# Notebook: a nanobody against the phosphorelay intermediate protein

The target was a phosphorelay intermediate protein from Dikarya, one of a family that passes phosphoryl groups between signalling proteins. The binder was a nanobody of 120 residues. The structures and binding effects below are reasonable estimates from a structure prediction model; none was measured.

Target: MTTLESLPEDVIDIEVFGQLLEMDEEDEREFSQSLVWNYFEQAESTFASMDTALAEKNLQELSTLGHFLKGSSAAVGVIKVRDSCEAMQHYGKQFDADADSPIDEETALSKLTQRLSSVKEEYREAEKVLRTFFGA

Starting binder: DVQLVESGGGLVQAGGSLGLSCAASGTDFFTYLAGWYRQAPGKQREMVATSFFGLGTYYADSAKGRFTISRDNAKNTVYLQMNSLKPEDTAVYYCNYYVVGPGYSARLYWGQGTQVTVSS

Predicted complex (target, then binder):
């Protein structure tokens, strides 16, 4: 088994992920692996829904989807996706949390377009790390 | 921060049915999963059913086909419908919630337990 300490700490929140692993029966990772695989399916489905919402310029739906995946990513400890989804949640509300300022619709859509592309890359990085951890 | 209250336990004849519920109180948290465990006297606590937010459910072999987990996200409540009950199902049933709160703190919470007794 790959050890918890070998996980890249800038990708996986080891304290959160460690709590998830504590739900397993001794010497097994079947439950935690199923939980993480459910996260993979959820994330990929959410990205597809975000693509659709972005094409429709539906900022409210993008905010809702961002909030949703932020929570799921936080639960698994996927740091970069969690943080990107939080930013996207706010862009969907026409707010730039990093700049602490409101933004207009055109700017919000532009930032969402860029962030959706980068969050998919952040997700793929985390997915590889987690699949390696479980040996799958 | 989060308090869980189970209800619905009791005494039932073999072959009967019971519905359990578990309500989570509190605000500012995201529920990633909620589920049910049970513990019979002298035995280890075992998973019965788990419901993942947005996706699937997970059942122990002993529960498949007889028990159904469901959730009402608006009420922050998880349910376990138990049918075709057997004396072997006698146990204290505990709900649990795995939640994410402010600052991305993740915590596993357990309810106080509710007794289910199945008589022959």
């Amino acid at each position: 088994m790959t050890t918890l300490e070998s996980l890249p700490e800038d990708v996986i929140d080891i304290e959160v992920f460690g709590q998830l692993l504590e739900m397993d029966e001794e010497d097994e990772r079947e439950f935690s692996q199923s939980l993480v695989w459910n996260y993979f399916e959820q994330a990929e489905s959410t990205f597809a829904s975000m693509d659709t919402a972005l094409a429709e310029k539906n900022l409210q739906e993008l905010s809702t989807l961002g909030h949703f995946l932020k929570g799921s990513s936080a639960a698994v400890g996927v740091i970069k996706v969690r943080d990107s989804c939080e930013a996207m949640q706010h862009y969907g509300k026409q707010f730039d949390a990093d700049a602490d300022s409101p933004i207009d619709e055109e700017t919000a859509l532009s930032k969402l377009t860029q962030r959706l592309s980068s969050v998919k890359e952040e997700y793929r990085e985390a997915e590889k790390v987690l699949r390696t951890f479980f040996g799958a | 921060d989060v308090q869980l209250v189970e209800s619905g336990g009791g005494l039932v004849q073999a072959g009967g049915s019971l519905g359990l519920s578990c309500a989570a109180s509190g605000t500012d948290f995201f529920t990633y999963l909620a589920g049910w465990y049970r513990q019979a006297p002298g035995k280890q606590r075992e998973m019965v059913a788990t419901s993942f937010f947005g996706l699937g459910t997970y059942y122990a072999d002993s529960a498949k086909g007889r028990f159904t987990i469901s959730r009402d996200n608006a009420k922050n409540t998880v349910y376990l419908q138990m049918n075709s009950l057997k004396p072997e199902d006698t146990a204290v049933y505990y709900c649990n919630y795995y939640v994410v709160g402010p600052g991305y703190s993740a915590r596993l919470y357990w309810g106080q337990g509710t007794q289910v007794t199945v008589s022959s």

Both chains are numbered sequentially from their first residue, so the nanobody numbers follow no antibody scheme.

The site posed a mixed chemical problem. It was built almost wholly of helices, with target residues V16, L20, M23, F31, L35, A74, A75 and V76 offering greasy surface. Around and between them lay polar or charged groups, including Q19, S34, N38, Q42, K70, R82 and E86. A binder had to cover the grease without stranding polar groups. The starting nanobody used all three of its loops: F30, Y32 and L33 from CDR1; T50, F52, F53, L55 and Y58 from CDR2; and Y98, V100, Y104, A106 and L108 from CDR3.

## A106→P

With A106→P, the overall complex was predicted to be far more loosely bound, and the running best stayed as it was. In CDR3 of the binder, A106 had rested against target V16, while its backbone hydrogen-bonded to target Q19. The model could not place P106 with confidence. Proline is rigid and lacks the backbone N–H of other residues, so it may have suited this loop poorly.

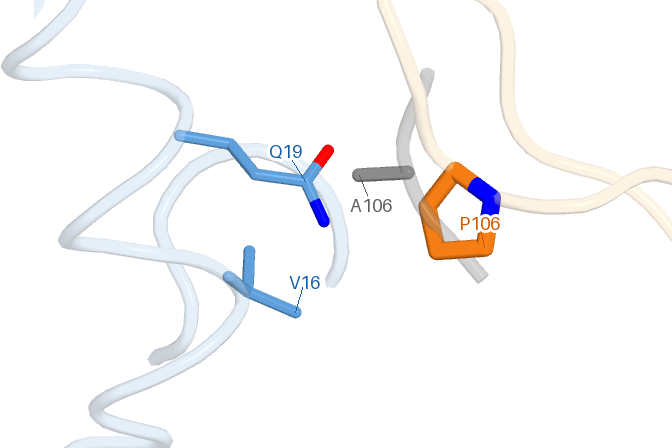
A106→P, with the old side chain gray, the new one orange and target residues V16 and Q19 blue; the variant is laid onto the earlier design's pose. Dashes in these pictures mark polar contacts in a single prediction; only those that persist from model to model count as bonds in the text.

## L33→D

After L33→D, the predicted affinity for the target was lower, and the mutation was dropped. L33, in CDR1, had packed against target M23 and L35, both hydrophobic. No reliable position emerged for D33. A likely reason is charge: aspartate's carboxylate gains little from greasy neighbors and pays to leave water.

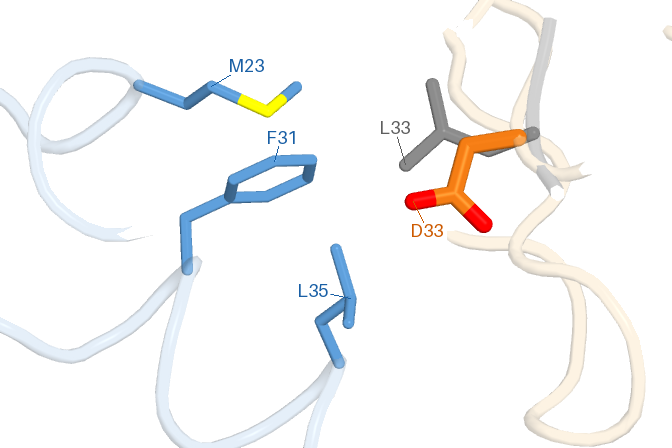
L33→D beside target residues M23, F31 and L35, with the variant laid onto the earlier design's pose.

## L55→F

Incorporating L55→F was predicted to leave affinity about the same, and the running best was retained. L55, in CDR2, had packed on target Q42. F55 lost that contact and made only a marginal one with target E41. The larger aromatic ring found no new greasy partner, which may be why it brought no gain.

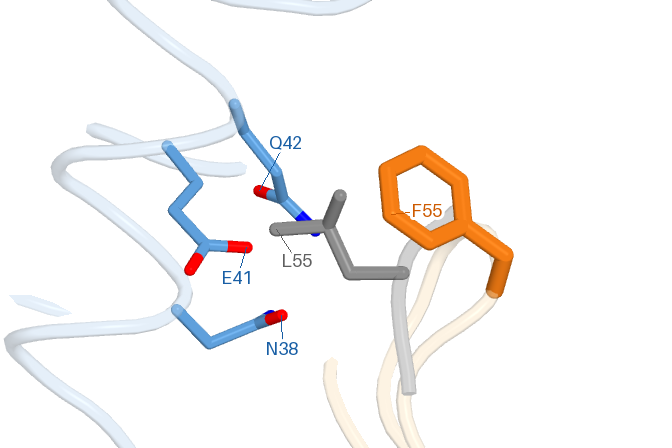
L55→F, with target residues N38, E41 and Q42.

## Y98→V

Against the running best, Y98→V was predicted to leave the binder a far poorer one, and it was not carried forward. Y98, in CDR3, had packed on target M23 and A75, and its side chain had hydrogen-bonded to the backbone of A75. V98 had no dependable placement. Valine is smaller and has no hydroxyl, so it could replace neither the ring's coverage nor the hydrogen bond, a plausible cause of the large loss.

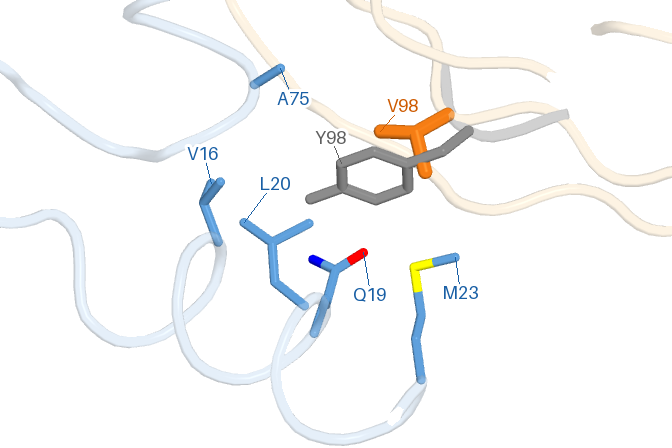
Y98→V, with target residues V16, Q19, L20, M23 and A75.

## Y32→F, L33→M and A106→N

With Y32→F, L33→M and A106→N together, the complex was predicted to be far more loosely bound, so all three were set aside. Y32 had packed on target L35, S72 and A75 and hydrogen-bonded through its side chain to the backbone of L35. L33 had covered M23 and L35, and A106 had touched V16 and bonded to Q19 through its backbone. None of the three new residues could be located with confidence. Asparagine is more polar than alanine and may have sat badly near V16, but this variant could not say which mutation did the harm.

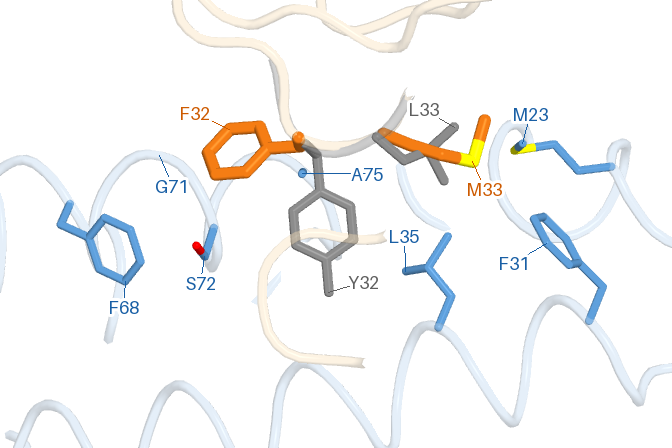
Y32→F and L33→M near target residues M23, F31, L35, F68, G71, S72 and A75, with the variant laid onto the earlier design's pose.

## L33→F

After L33→F, the predicted affinity was about the same, and L33 was kept. The leucine had packed on target M23 and L35; F33 held both and added F31. Phenylalanine is also hydrophobic, which probably explains why this pocket accepted it, although the extra contact brought no clear benefit.

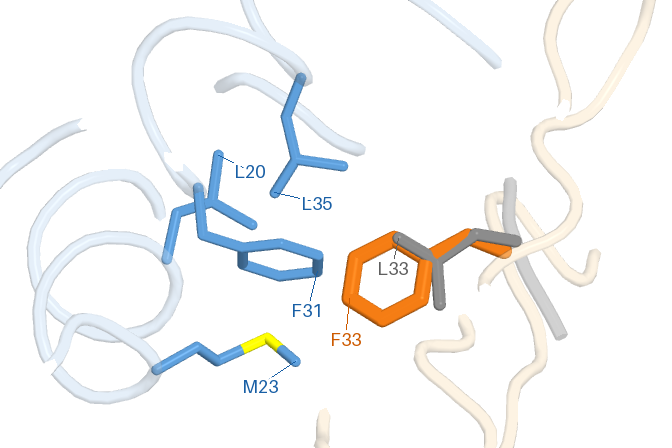
L33→F, with target residues L20, M23, F31 and L35.

## Y32→F

Incorporating Y32→F was predicted not to alter affinity appreciably, and the running best stood. The mutation removed only the hydroxyl. F32 lost the side-chain hydrogen bond to the backbone of target L35, along with packing on L35, but stayed against S72 and A75 and gained V76. The retained aromatic ring may have made up for the lost bond. On its own, then, this mutation did not reproduce the large loss seen when it was combined with L33→M and A106→N.

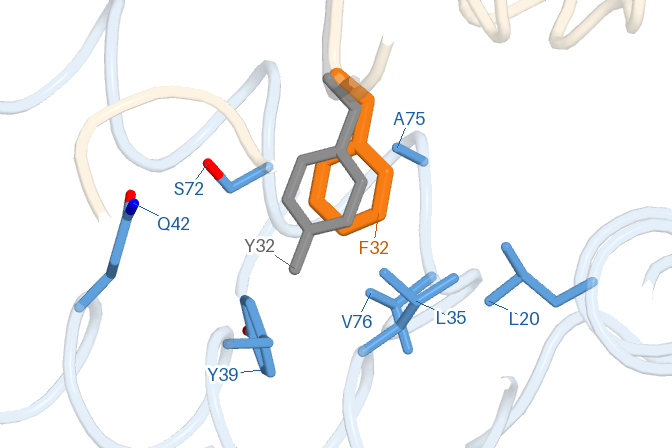
Y32→F, with target residues L20, L35, Y39, Q42, S72, A75 and V76.

## Y32→I

Against the running best, Y32→I was predicted to leave a poorer binder, and it was rejected. Of the tyrosine's contacts with target L35, S72 and A75, only the packing on A75 survived, and the hydrogen bond went too. Isoleucine is greasy but has no ring. Since phenylalanine had been tolerated here, the lost aromatic surface is a more likely cause than the lost hydroxyl.

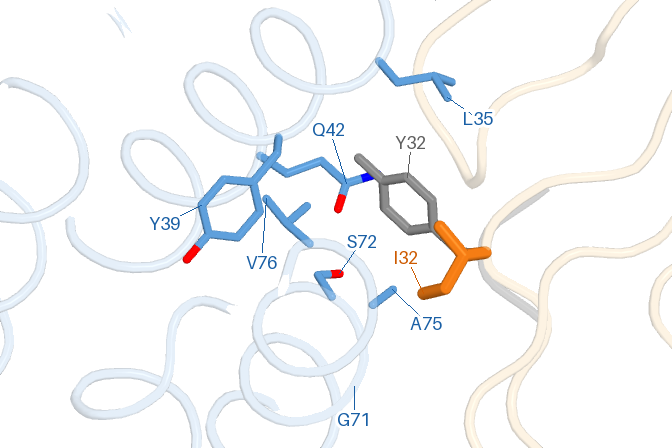
Y32→I, with target residues L35, Y39, Q42, G71, S72, A75 and V76.

## Y58→F

With Y58→F, the overall complex was predicted to be about as tightly bound, and the tyrosine stayed. Y58, in CDR2, had packed on target F31 and S34, whereas F58 packed on N38 instead. The tyrosine's hydroxyl had made no hydrogen bond to the target, so its removal probably cost little.

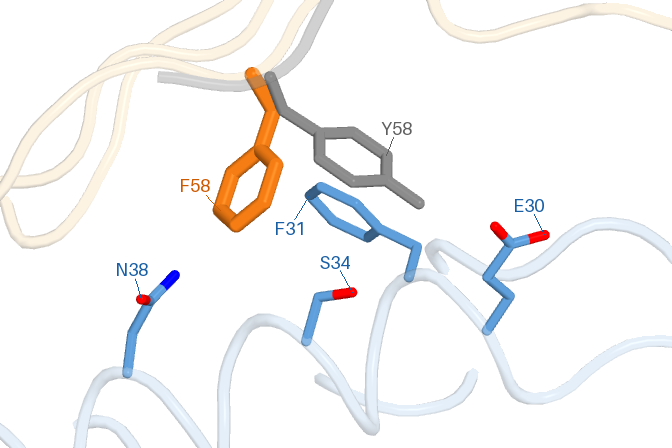
Y58→F, with target residues E30, F31, S34 and N38.

## Y32→L

After Y32→L, the predicted affinity was lower, and the mutation was discarded. L32 kept the contact with target A75 and picked up G71, but lost L35, S72 and the hydrogen bond. As with isoleucine, a greasy side chain without a ring appeared unable to stand in for the aromatic one.

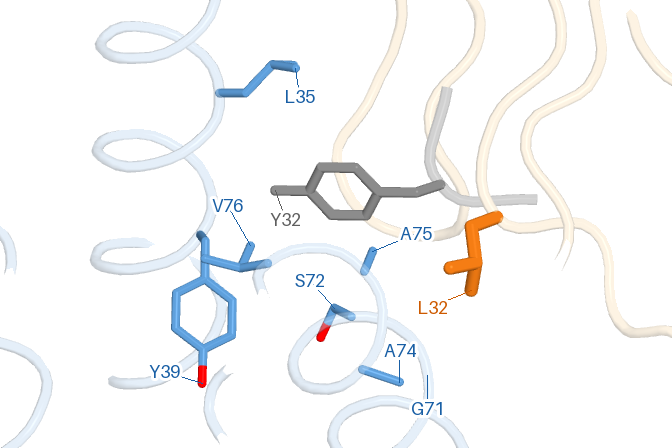
Y32→L, with target residues L35, Y39, G71, S72, A74, A75 and V76.

## F30→Y, Y32→P and Y104→D

Incorporating F30→Y, Y32→P and Y104→D was predicted to reduce affinity, and none was carried forward. At CDR1, Y30 looked favorable: it kept target G71, added K70 and formed a side-chain hydrogen bond to the backbone of G71. P32, however, kept only A75. In CDR3, Y104 had packed on K70, A74 and R82 and hydrogen-bonded to E86; D104 retained just a faint contact with R82. Aspartate is shorter than tyrosine and shares E86's negative charge, which may have hurt, but the three effects were not separated.

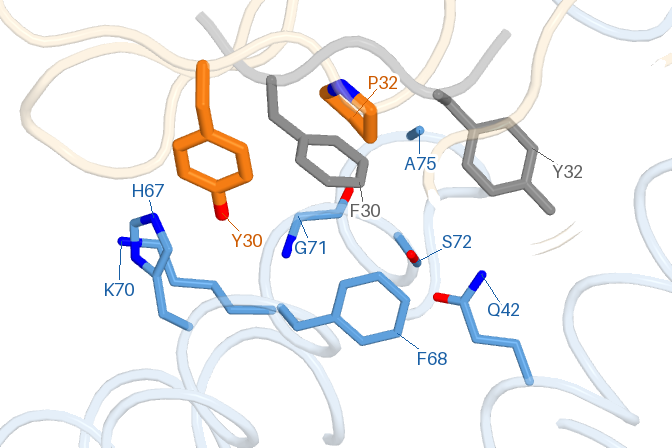
F30→Y and Y32→P, with target residues Q42, H67, F68, K70, G71, S72 and A75.

## F52→Y, L55→N and L108→Q

Against the running best, F52→Y, L55→N and L108→Q together were predicted to leave the binder a far better one. All three were carried forward. In CDR2, Y52 kept F52's packing on target F31, L35 and N38, then added S34, with side-chain hydrogen bonds to S34 and to the backbone of L35. N55 gave up L55's contact with Q42 and had no steady partner. In CDR3, Q108 still packed on M23. Polar side chains may suit positions 55 and 108 if these stay partly in water, but the mutations came as a set and the gain could not be assigned to any one.

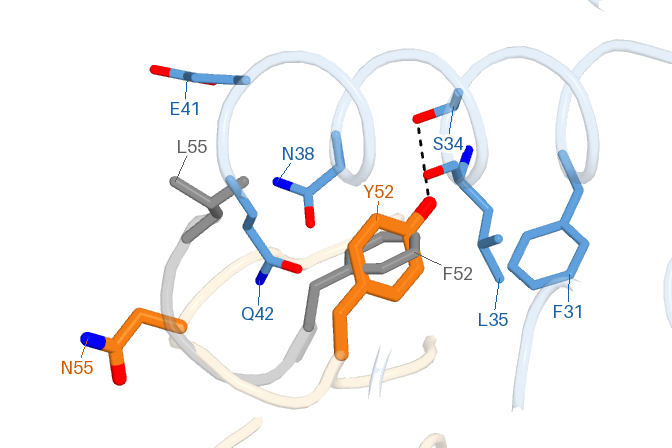
F52→Y and L55→N, with target residues F31, S34, L35, N38, E41 and Q42.

## L33→V, Y98→R and V100→I

With L33→V, Y98→R and V100→I, the complex was predicted to be more loosely bound, so the running best, now with Y52, N55 and Q108, was unchanged. V33 kept target M23 but lost F31 and L35. R98 also kept M23, but lost L20, A75 and the hydrogen bond to A75's backbone. I100 held the valine's contacts with A74 and A75. Nearby, Y32 lost L35, S72 and V76 while gaining L20. A smaller side chain at 33 and a charged one at 98 probably covered the grease less well, though their shares were not isolated.

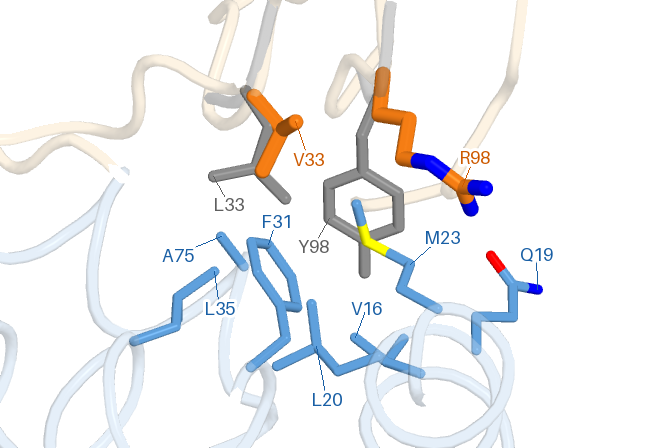
L33→V and Y98→R, with target residues V16, Q19, L20, M23, F31, L35 and A75.

## Y52→F

After Y52→F, the predicted affinity was higher, and the mutation was carried forward, restoring the starting residue at 52 while N55 and Q108 remained. F52 lost both hydrogen bonds but kept its packing on target F31, S34, L35 and N38. Elsewhere, T31 gained G71, F53 gained L35 and Y39, and Y32 lost L35, S72 and A75. Phenylalanine avoids the cost of burying a hydroxyl, which may have outweighed the lost bonds; the contacts alone do not settle it.

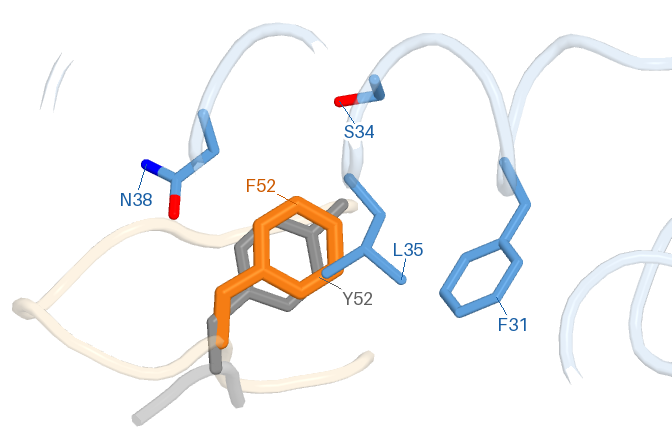
Y52→F, with target residues F31, S34, L35 and N38.

## T31→V, N55→G and A106→P

Incorporating T31→V, N55→G and A106→P was predicted to leave affinity about the same, and none was adopted. V31 lost target G71, and position 55 had no steady contact before or after. P106 kept V16 but lost the backbone hydrogen bond to Q19. Y32 regained L35, S72 and A75, while F53 lost L35, Y39 and S72. These gains and losses may have roughly cancelled. Proline at 106 was thus tolerated in this setting, unlike in the starting design.

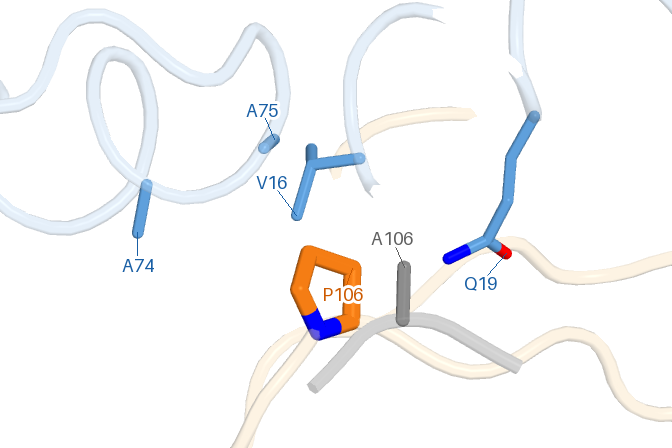
A106→P, with target residues V16, Q19, A74 and A75.

## The overall best design

The best design overall was the one reached with Y52→F. It differed from the starting nanobody only by L55→N and L108→Q, and was predicted to bind far better.

Final binder: DVQLVESGGGLVQAGGSLGLSCAASGTDFFTYLAGWYRQAPGKQREMVATSFFGNGTYYADSAKGRFTISRDNAKNTVYLQMNSLKPEDTAVYYCNYYVVGPGYSARQYWGQGTQVTVSS

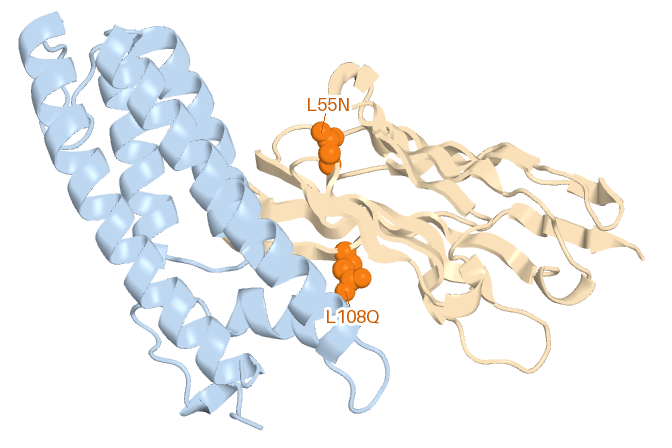
The whole final complex, with the target pale blue, the binder pale orange and the side chains that differ from the start shown as orange spheres.

## What this target wants from a binder

The predictions favor a broad, mostly hydrophobic and aromatic surface, with a few well-placed polar groups. Position 98 looked most demanding: tyrosine covered L20 and A75 and, in the final model, hydrogen-bonded to the backbones of V16 and A75. Valine there was costly, and arginine appeared in a weaker combination. Position 33 favored leucine or phenylalanine against the greasy patch around L35, and aspartate should be avoided.

At 52, phenylalanine was preferred over tyrosine in the later background, packing on F31, S34, L35 and N38. Position 32 favored an aromatic ring over isoleucine or leucine in the starting design, although Y32 had no listed contact in the final model. F53 packed broadly and was never varied. Y104, reaching A74, R82 and E86, seems worth keeping; aspartate there was tried only within a weaker set.

Positions 55 and 108 accepted polar side chains in the best design, but their separate contributions remain unknown. Position 106 calls for caution: alanine touched V16 and bonded to Q19 through its backbone, while proline's effect depended on the background. The broad lesson is to keep charge off the greasy center, preserve the rings that cover it, and not assume that an added hydrogen bond will improve predicted binding.